# A nanobody against a Hymenobacter CHAP domain-containing protein

Target: MTETGFNRGPKIKVYLASSGNVEGQPWCGAFVCWCLKVLGLKVPAGAGAAANWFPPERVIYRRGGAMKRKPKTGDCVGFIYGSRIGHVGFVDRWTDDFAITVEGNTGSGHGITREGDGVHKMRRLASQISLVSCWIPR

Starting nanobody, numbered sequentially: QVQLQESGGGLVQAGGSLRLSCAASGTISNIFFTGWYRQAPGKEREFVATIFSSGGLYYADSVKGRFTISRDNAKNTVYLQMNSLKPEDTAVYYCAVLVLSDSFYMYWGQGTQVTVSS

Folding the sequences together gives this model.
Amino acid sequence: MTETGFNRGPKIKVYLASSGNVEGQPWCGAFVCWCLKVLGLKVPAGAGAAANWFPPERVIYRRGGAMKRKPKTGDCVGFIYGSRIGHVGFVDRWTDDFAITVEGNTGSGHGITREGDGVHKMRRLASQISLVSCWIPR
Amino acid sequence: QVQLQESGGGLVQAGGSLRLSCAASGTISNIFFTGWYRQAPGKEREFVATIFSSGGLYYADSVKGRFTISRDNAKNTVYLQMNSLKPEDTAVYYCAVLVLSDSFYMYWGQGTQVTVSS
């Protein structure tokens, strides 16, 4: 049996580097950036910042607004904290009442798994999701 | 804690077909996606196709319409059906999984050679 990957400690640094950022910075946007880059997809300028994942032309859903299409696996979910988009992750599965998301740099226990700082699947109620954008072409 | 083994590579004439398999073992819960990548001699590794845990699919433009990724959950195996093969498809093909756990890992197989003769 061959083990692959013992780089758990340095992985956050790899995500941050993919977006042009350095260790010690918030990394939820850097995580999304790294995932899209390993899939060969385009990413926004300043991809380490959560807000840059939601330029108006890529937004397909805003809470309280029109849904241009149903969010699906690989779309980006955004969360507004106060007056700005403070967090970004991926849609894993979308329903009318909630989404299952994949999020980096989420420090508190939410949803399906309760893990510390890291990458987690989360269950997010519809009221928790502020907006969704599309970066994976079909 | 995930081990991946590719198989199904080989030598095939242009226009032919091959089916690659990626068998996963070990702790394989919480996979976000499984992907195929390839690396030709002297080139960087490039993305080929992915299947998300939810069933969503995504392909590189160079293989769209010719390659099909699929999954058999009972066998913990992901397949890449490669049709209409071209000499430029010649590469070592790797499967990789992104596993979500206490932390985040991309696990890689050792690769299988595909050679497409003209």
């Amino acid at each position: 049996m061959t083990e692959t990957g013992f780089n758990r400690g340095p992985k956050i640094k790899v995500y941050l580097a993919s977006s042009g950022n350095v260790e010690g910075q918030p990394w939820c946007g850097a995580f999304v950036c790294w995932c899209l880059k390993v899939l060969g997809l385009k990413v926004p300028a300043g991809a380490g910042a959560a807000a840059n994942w939601f330029p108006p032309e890529r937004v397909i859903y805003r809470r309280g607004g029109a849904m241009k299409r149903k969010p699906k696996t690989g779309d980006c979910v955004g969360f507004i904290y106060g007056s700005r988009i403070g967090h970004v992750g991926f849609v894993d599965r979308w329903t009318d009442d909630f989404a299952i998301t994949v999020e980096g740099n989420t420090g508190s226990g939410h949803g399906i798994t309760r893990e510390g700082d890291g990458v987690h699947k989360m269950r997010r109620l519809a009221s928790q999701i502020s907006l969704v954008s599309c970066w994976i072409p079909r | 804690q995930v081990q991946l083994q590719e198989s199904g590579g080989g030598l095939v004439q242009a226009g032919g077909s091959l089916r690659l398999s990626c068998a996963a073992s070990g702790t394989i819960s919480n996979i976000f996606f499984t992907g195929w990548y390839r690396q030709a001699p002297g080139k960087e590794r490039e993305f080929v196709a992915t299947i998300f845990s939810s069933g969503g699919l995504y392909y590189a433009d160079s293989v769209k319409g010719r390659f099909t990724i699929s999954r058999d959950n009972a066998k913990n195996t992901v397949y890449l059906q490669m049709n209409s093969l071209k000499p430029e498809d010649t590469a070592v093909y790797y499967c990789a999984v992104l596993v979500l756990s206490d932390s985040f890992y991309m696990y890689w197989g050792q690769g299988t050679q595909v050679t497409v003769s003209s």

All structures and binding changes here are computational predictions, not measurements.

## Around the target's Leu39 and Phe90

Is it correct that T50W outperforms the parent, here the starting nanobody?

Prediction: No, it underperforms. In CDR2, Trp50 meets the target's Leu39 as threonine did, but the binder's framework residues Tyr37 and Phe47 lose their packing on Val38 and Leu39, respectively. The bulky indole probably crowds its neighbours.

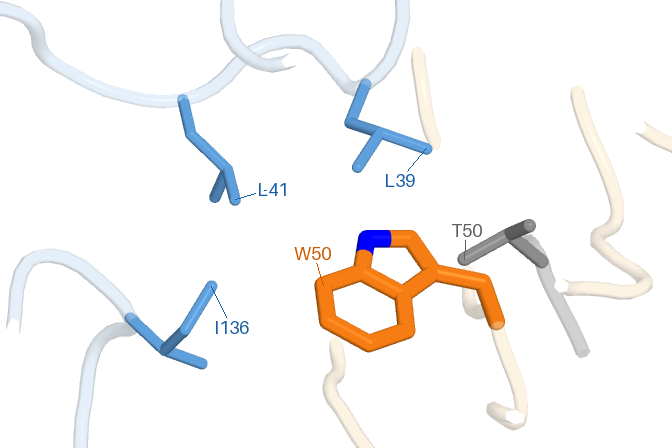
T50W near target Leu39, Leu41 and Ile136, with the old side chain gray, the new orange and target residues blue. Only one of the repeated predictions is pictured each time, with dashes for its possible hydrogen bonds; only those that persist from model to model count as bonds in the text.

Does F33H/L100F compromise recognition?

Prediction: Yes, severely. In the parent, Phe33 in CDR1 covers the target's Leu39, and Leu100 in CDR3 lies against its Val102 and Lys121. The mutant cannot be placed reliably, so neither substitution can be singled out.

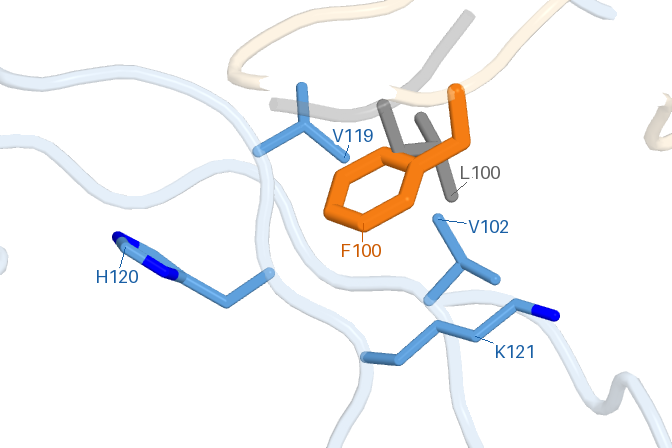
L100F near target Val102, Val119, His120 and Lys121.

Compared with the parent, does F52W improve binding?

Prediction: No, binding is about on a par. This CDR2 ring keeps the target's Thr73 and Ile136 and adds Leu39 and Gly74, while the binder's Leu100 leaves Lys121. Gain and loss may cancel, and Phe52 stays.

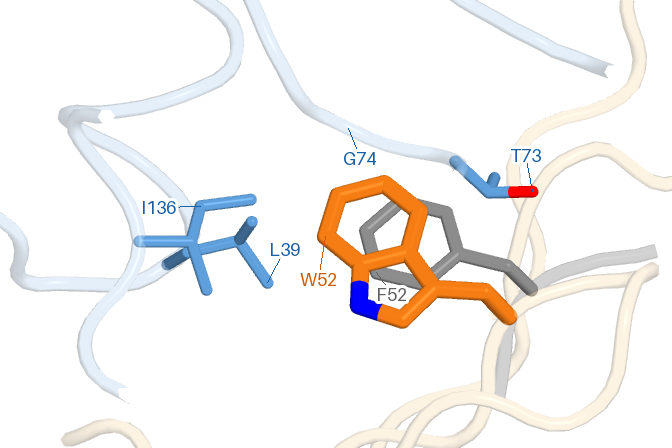
F52W near target Leu39, Thr73, Gly74 and Ile136.

Does F32W/Y105T reduce binding?

Prediction: No, it increases it. Trp32 in CDR1 retains phenylalanine's packing on the target's Phe90 and Val102 and, having an indole NH to donate, adds a hydrogen bond to Asp92. In CDR3, Tyr105 only grazed the target, whereas Thr105 packs against its Lys11 and hydrogen-bonds to it. Either substitution could be responsible, and both enter the parent.

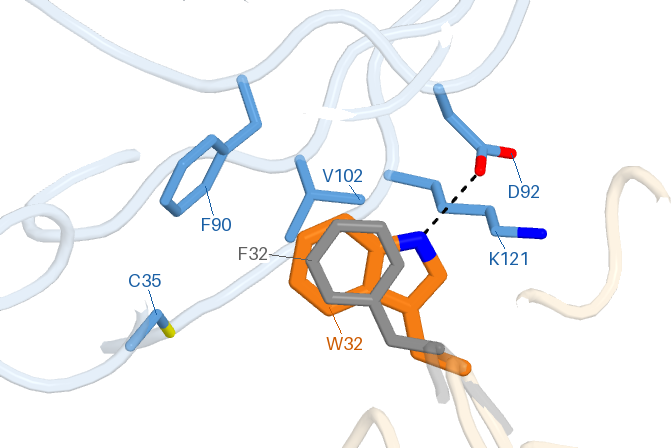
F32W near target Phe90, Asp92 and Val102.

If we make Y58K, do we lose affinity?

Prediction: Yes, it falls sharply. Tyr58 in CDR2 spans the target's Leu41, Ile136 and Pro137. Lysine keeps only Ile136 and brings positive charge near the target's Lys72, while the binder's Trp32 loses its bond to Asp92. Lost hydrophobic cover and repulsion probably both contribute.

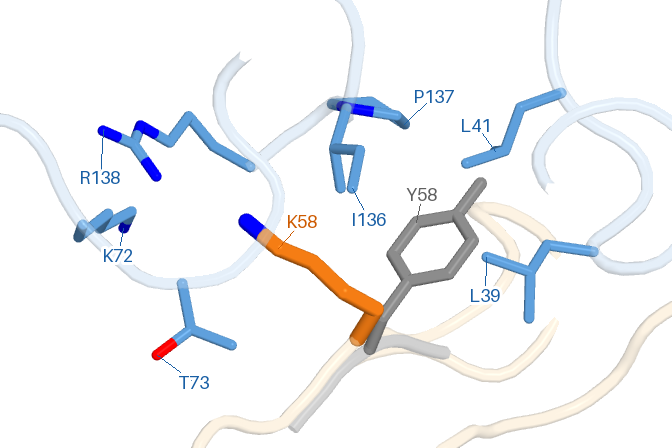
Y58K near target Leu41, Lys72, Ile136 and Pro137.

## The target's helices and neighbouring loops

Does L98W/L100Y bind less well than the parent?

Prediction: Yes, less well. In CDR3, Trp98 extends leucine's contact with the target's Trp34 to Cys35 and Val38, but Tyr100 gives up Val102 and keeps only Lys121. Two large rings may be too much for this loop, though their effects cannot be separated.

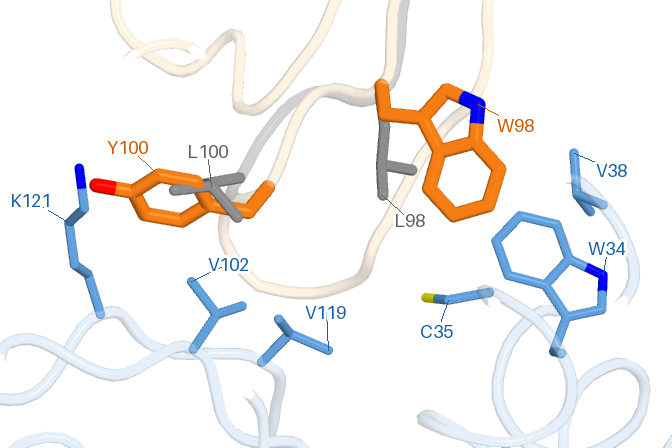
L98W/L100Y near target Trp34, Cys35, Val38, Val102 and Lys121.

Is it correct that T50S outperforms the parent?

Prediction: No, it underperforms. Without threonine's methyl group, Ser50 hardly reaches the target's Leu39. Since tryptophan also fared worse, this site seems to need a compact side chain with some nonpolar surface.

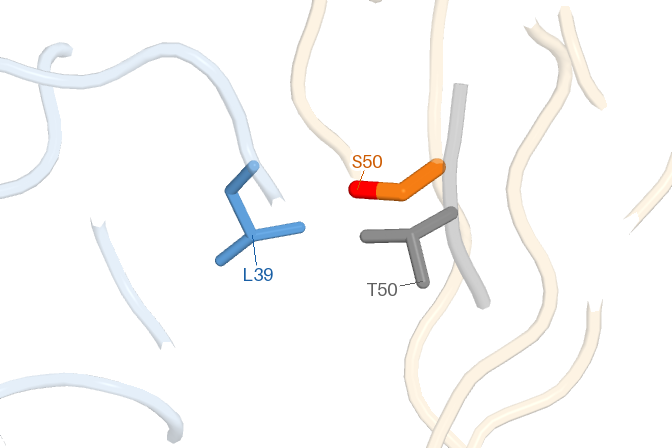
T50S beside target Leu39.

Does F104Y compromise recognition?

Prediction: No, recognition improves. In the parent's CDR3, Phe104 rests on the target's Val119, whereas Tyr104 lies against helical Lys11 and Tyr15. The binder's Ser103 gains hydrogen bonds to Tyr15, and its Phe33 reaches Val38. The hydroxyl may favor these more polar surroundings, and the mutant becomes the parent.

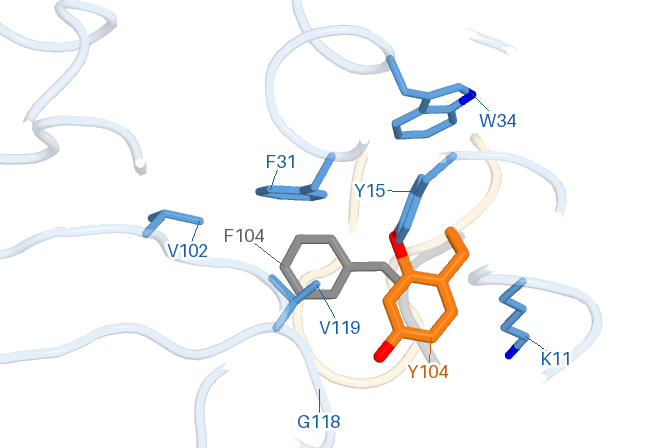
F104Y near target Lys11, Tyr15 and Val119.

Compared with the parent, does Y58R/T105R improve binding?

Prediction: No, binding declines. Arg58 holds the target's Leu41 and Ile136 but drops Pro137, while Arg105 only skims Trp34, like threonine in this parent. A new hydrogen bond from the binder's Lys64 to the target's Arg138 backbone does not compensate. Losing the ring at 58 is a plausible cause, but is not isolated.

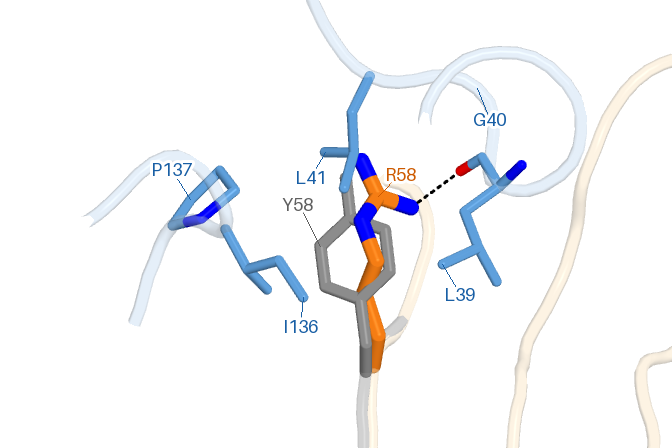
Y58R near target Leu41, Ile136 and Pro137.

Does L98V reduce binding?

Prediction: No, it increases it, and Val98 is carried forward. Like leucine, valine sits on the target's Trp34. The binder's Thr105 gains packing on Lys11, although its Ser54 loses packing on Thr73 and its Ser103 loses the bonds to Tyr15. A shorter side chain may let CDR3 settle better, but these mixed changes leave the reason unclear.

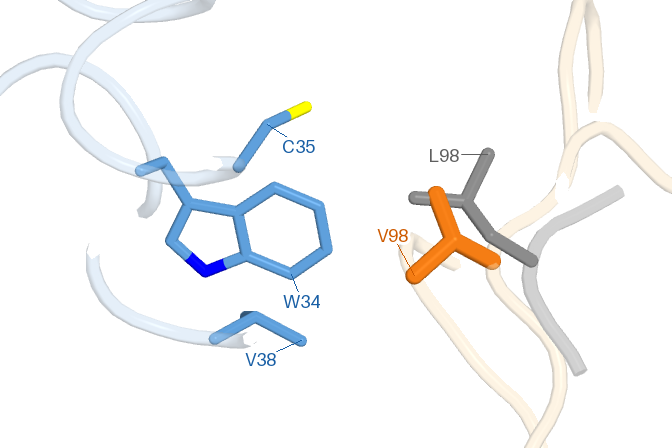
L98V near target Trp34, Cys35 and Val38.

If we make F52Y, do we lose affinity?

Prediction: Yes, affinity falls. Either ring lies on the target's Thr73. The binder's Lys64 gains a bond to the Arg138 backbone, but its Tyr37 stops packing on Val38. Bulk alone is an unlikely cause, since tryptophan was tolerated earlier; perhaps the hydroxyl is poorly accommodated.

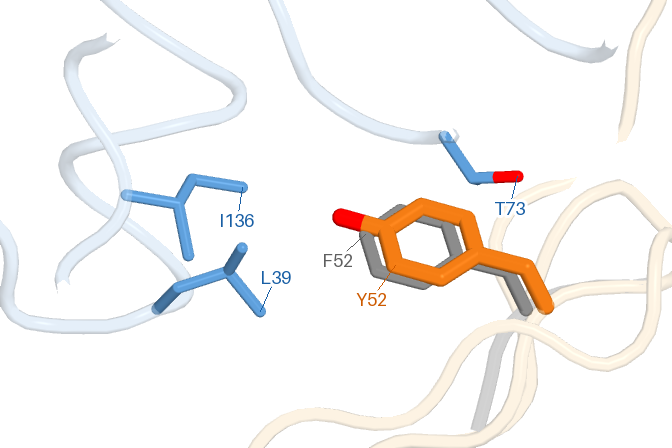
F52Y near target Leu39, Thr73 and Ile136.

## The target's strands and the CDR2 face

Does L100V bind less well than the parent?

Prediction: Yes, far less well. Leu100 now lies against the target's Val119 and Lys121. Valine touches Val102, Val119 and His120 but loses Lys121, and the binder's Thr105 gains a hydrogen bond to Tyr15. The contacts hardly explain so large a drop, though leucine's longer reach may matter.

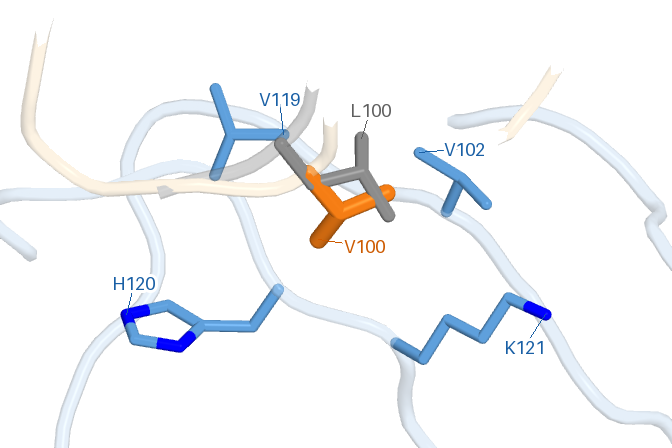
L100V near target Val102, Val119, His120 and Lys121.

Is it correct that T50H outperforms the parent?

Prediction: No, it underperforms badly. His50 keeps contact with the target's Leu39 and hydrogen-bonds to its backbone, but the nanobody shifts. Although the binder's Tyr104 gains the target's Phe31, its Trp32 loses the Asp92 bond, and its Phe33 and Tyr37 stop packing on Val38. Fitting a ring here apparently costs more than the new bond returns.

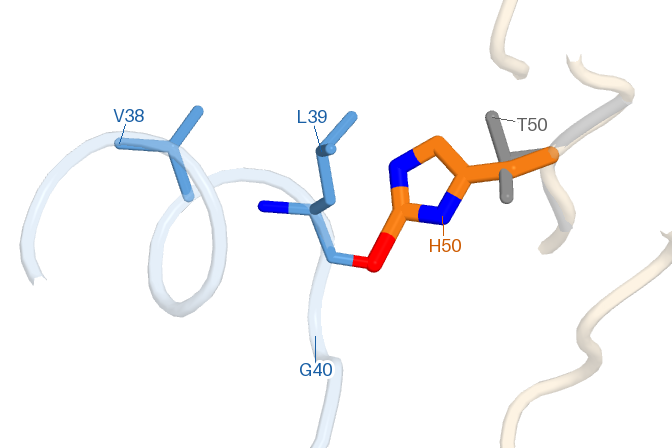
T50H near target Val38, Leu39 and Gly40, with the old binder laid onto the new pose.

Does S54T/T105S compromise recognition?

Prediction: Yes, it does. In CDR2, Thr54 reproduces serine's hydrogen bond to the target's Thr73 and its packing on Asp92. In this parent, Thr105 nestles among the target's Lys11, Val14, Tyr15 and Trp34, whereas Ser105 merely brushes Lys11. The missing methyl is the likelier cause, though neither substitution is tested alone.

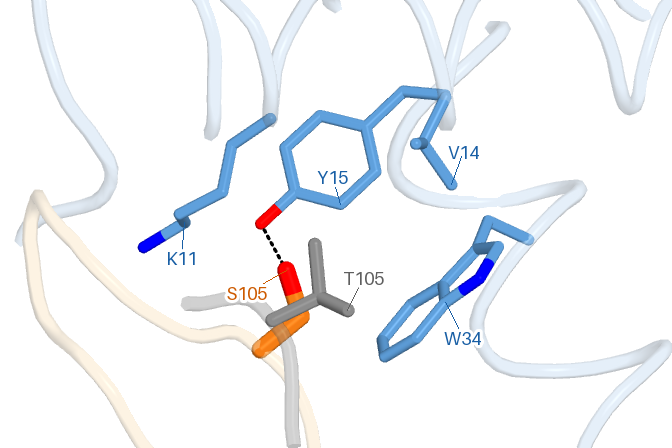
T105S near target Lys11, Val14, Tyr15 and Trp34.

Compared with the parent, does F52I/Y58T improve binding?

Prediction: No, binding declines steeply, and the nanobody docks differently. Ile52 trades the target's Thr73 for Ile136, while Thr58 touches Gly40 and Leu41 but abandons Ile136 and Pro137. The two rings may jointly hold CDR2 in place.

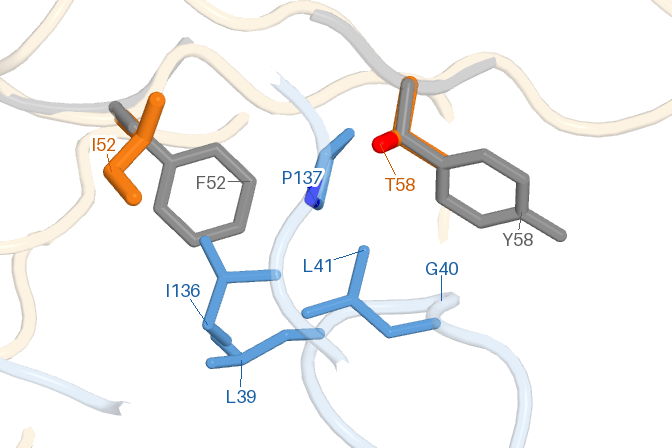
F52I/Y58T near target Leu41, Ile136 and Pro137, with the old binder laid onto the new pose.

Does W32R reduce binding?

Prediction: Yes, drastically. Trp32 both covers the target's Phe90 and Val102 and bonds to Asp92. Arginine could in principle pair with that aspartate, yet no dependable binding arrangement emerges, suggesting that charge cannot replace aromatic packing here.

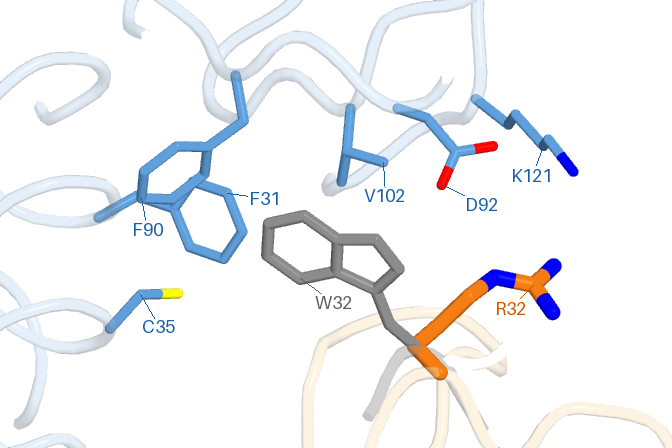
W32R near target Phe90, Asp92 and Val102.

## What this target wants

The best design carries F32W/L98V/F104Y/Y105T and is predicted to bind far better than the starting nanobody, with a confidently modelled interface.

Final sequence: QVQLQESGGGLVQAGGSLRLSCAASGTISNIWFTGWYRQAPGKEREFVATIFSSGGLYYADSVKGRFTISRDNAKNTVYLQMNSLKPEDTAVYYCAVVVLSDSYTMYWGQGTQVTVSS

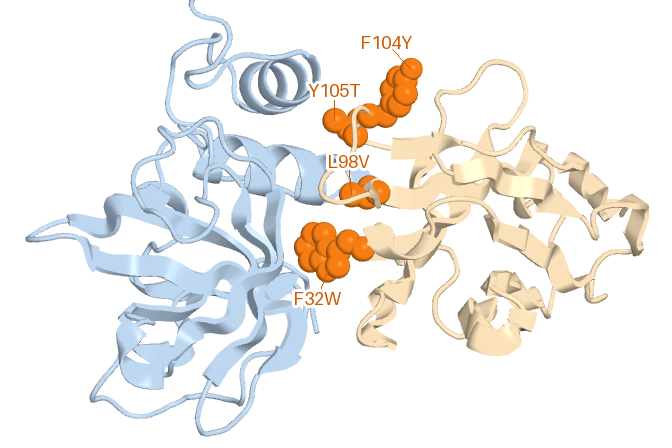
The final complex, with the target pale blue, the binder pale orange and the changed side chains as orange spheres.

The predictions favor aromatic cover at several sites: binder Trp32 on the target's Phe90 and Val102, with a hydrogen bond to Asp92; Phe52 on Thr73; and Tyr58 across Leu41, Ile136 and Pro137. Around the target's Val38 and Leu39, they favor compact Thr50 alongside the binder's Phe33, Tyr37 and Phe47.

In CDR3, they favor small, branched Val98 on the target's Trp34, the longer Leu100 against Val119 and Lys121, and Thr105 against the helical surface around Lys11. Tyrosine is preferred to phenylalanine at 104, although the final model shows no clear contact for it, so its benefit may be indirect.

They disfavor positive charge at 32 or 58, rings or serine at 50, tyrosine at 52 and valine at 100. An added contact or hydrogen bond is not expected to help if it dislodges the packing around it.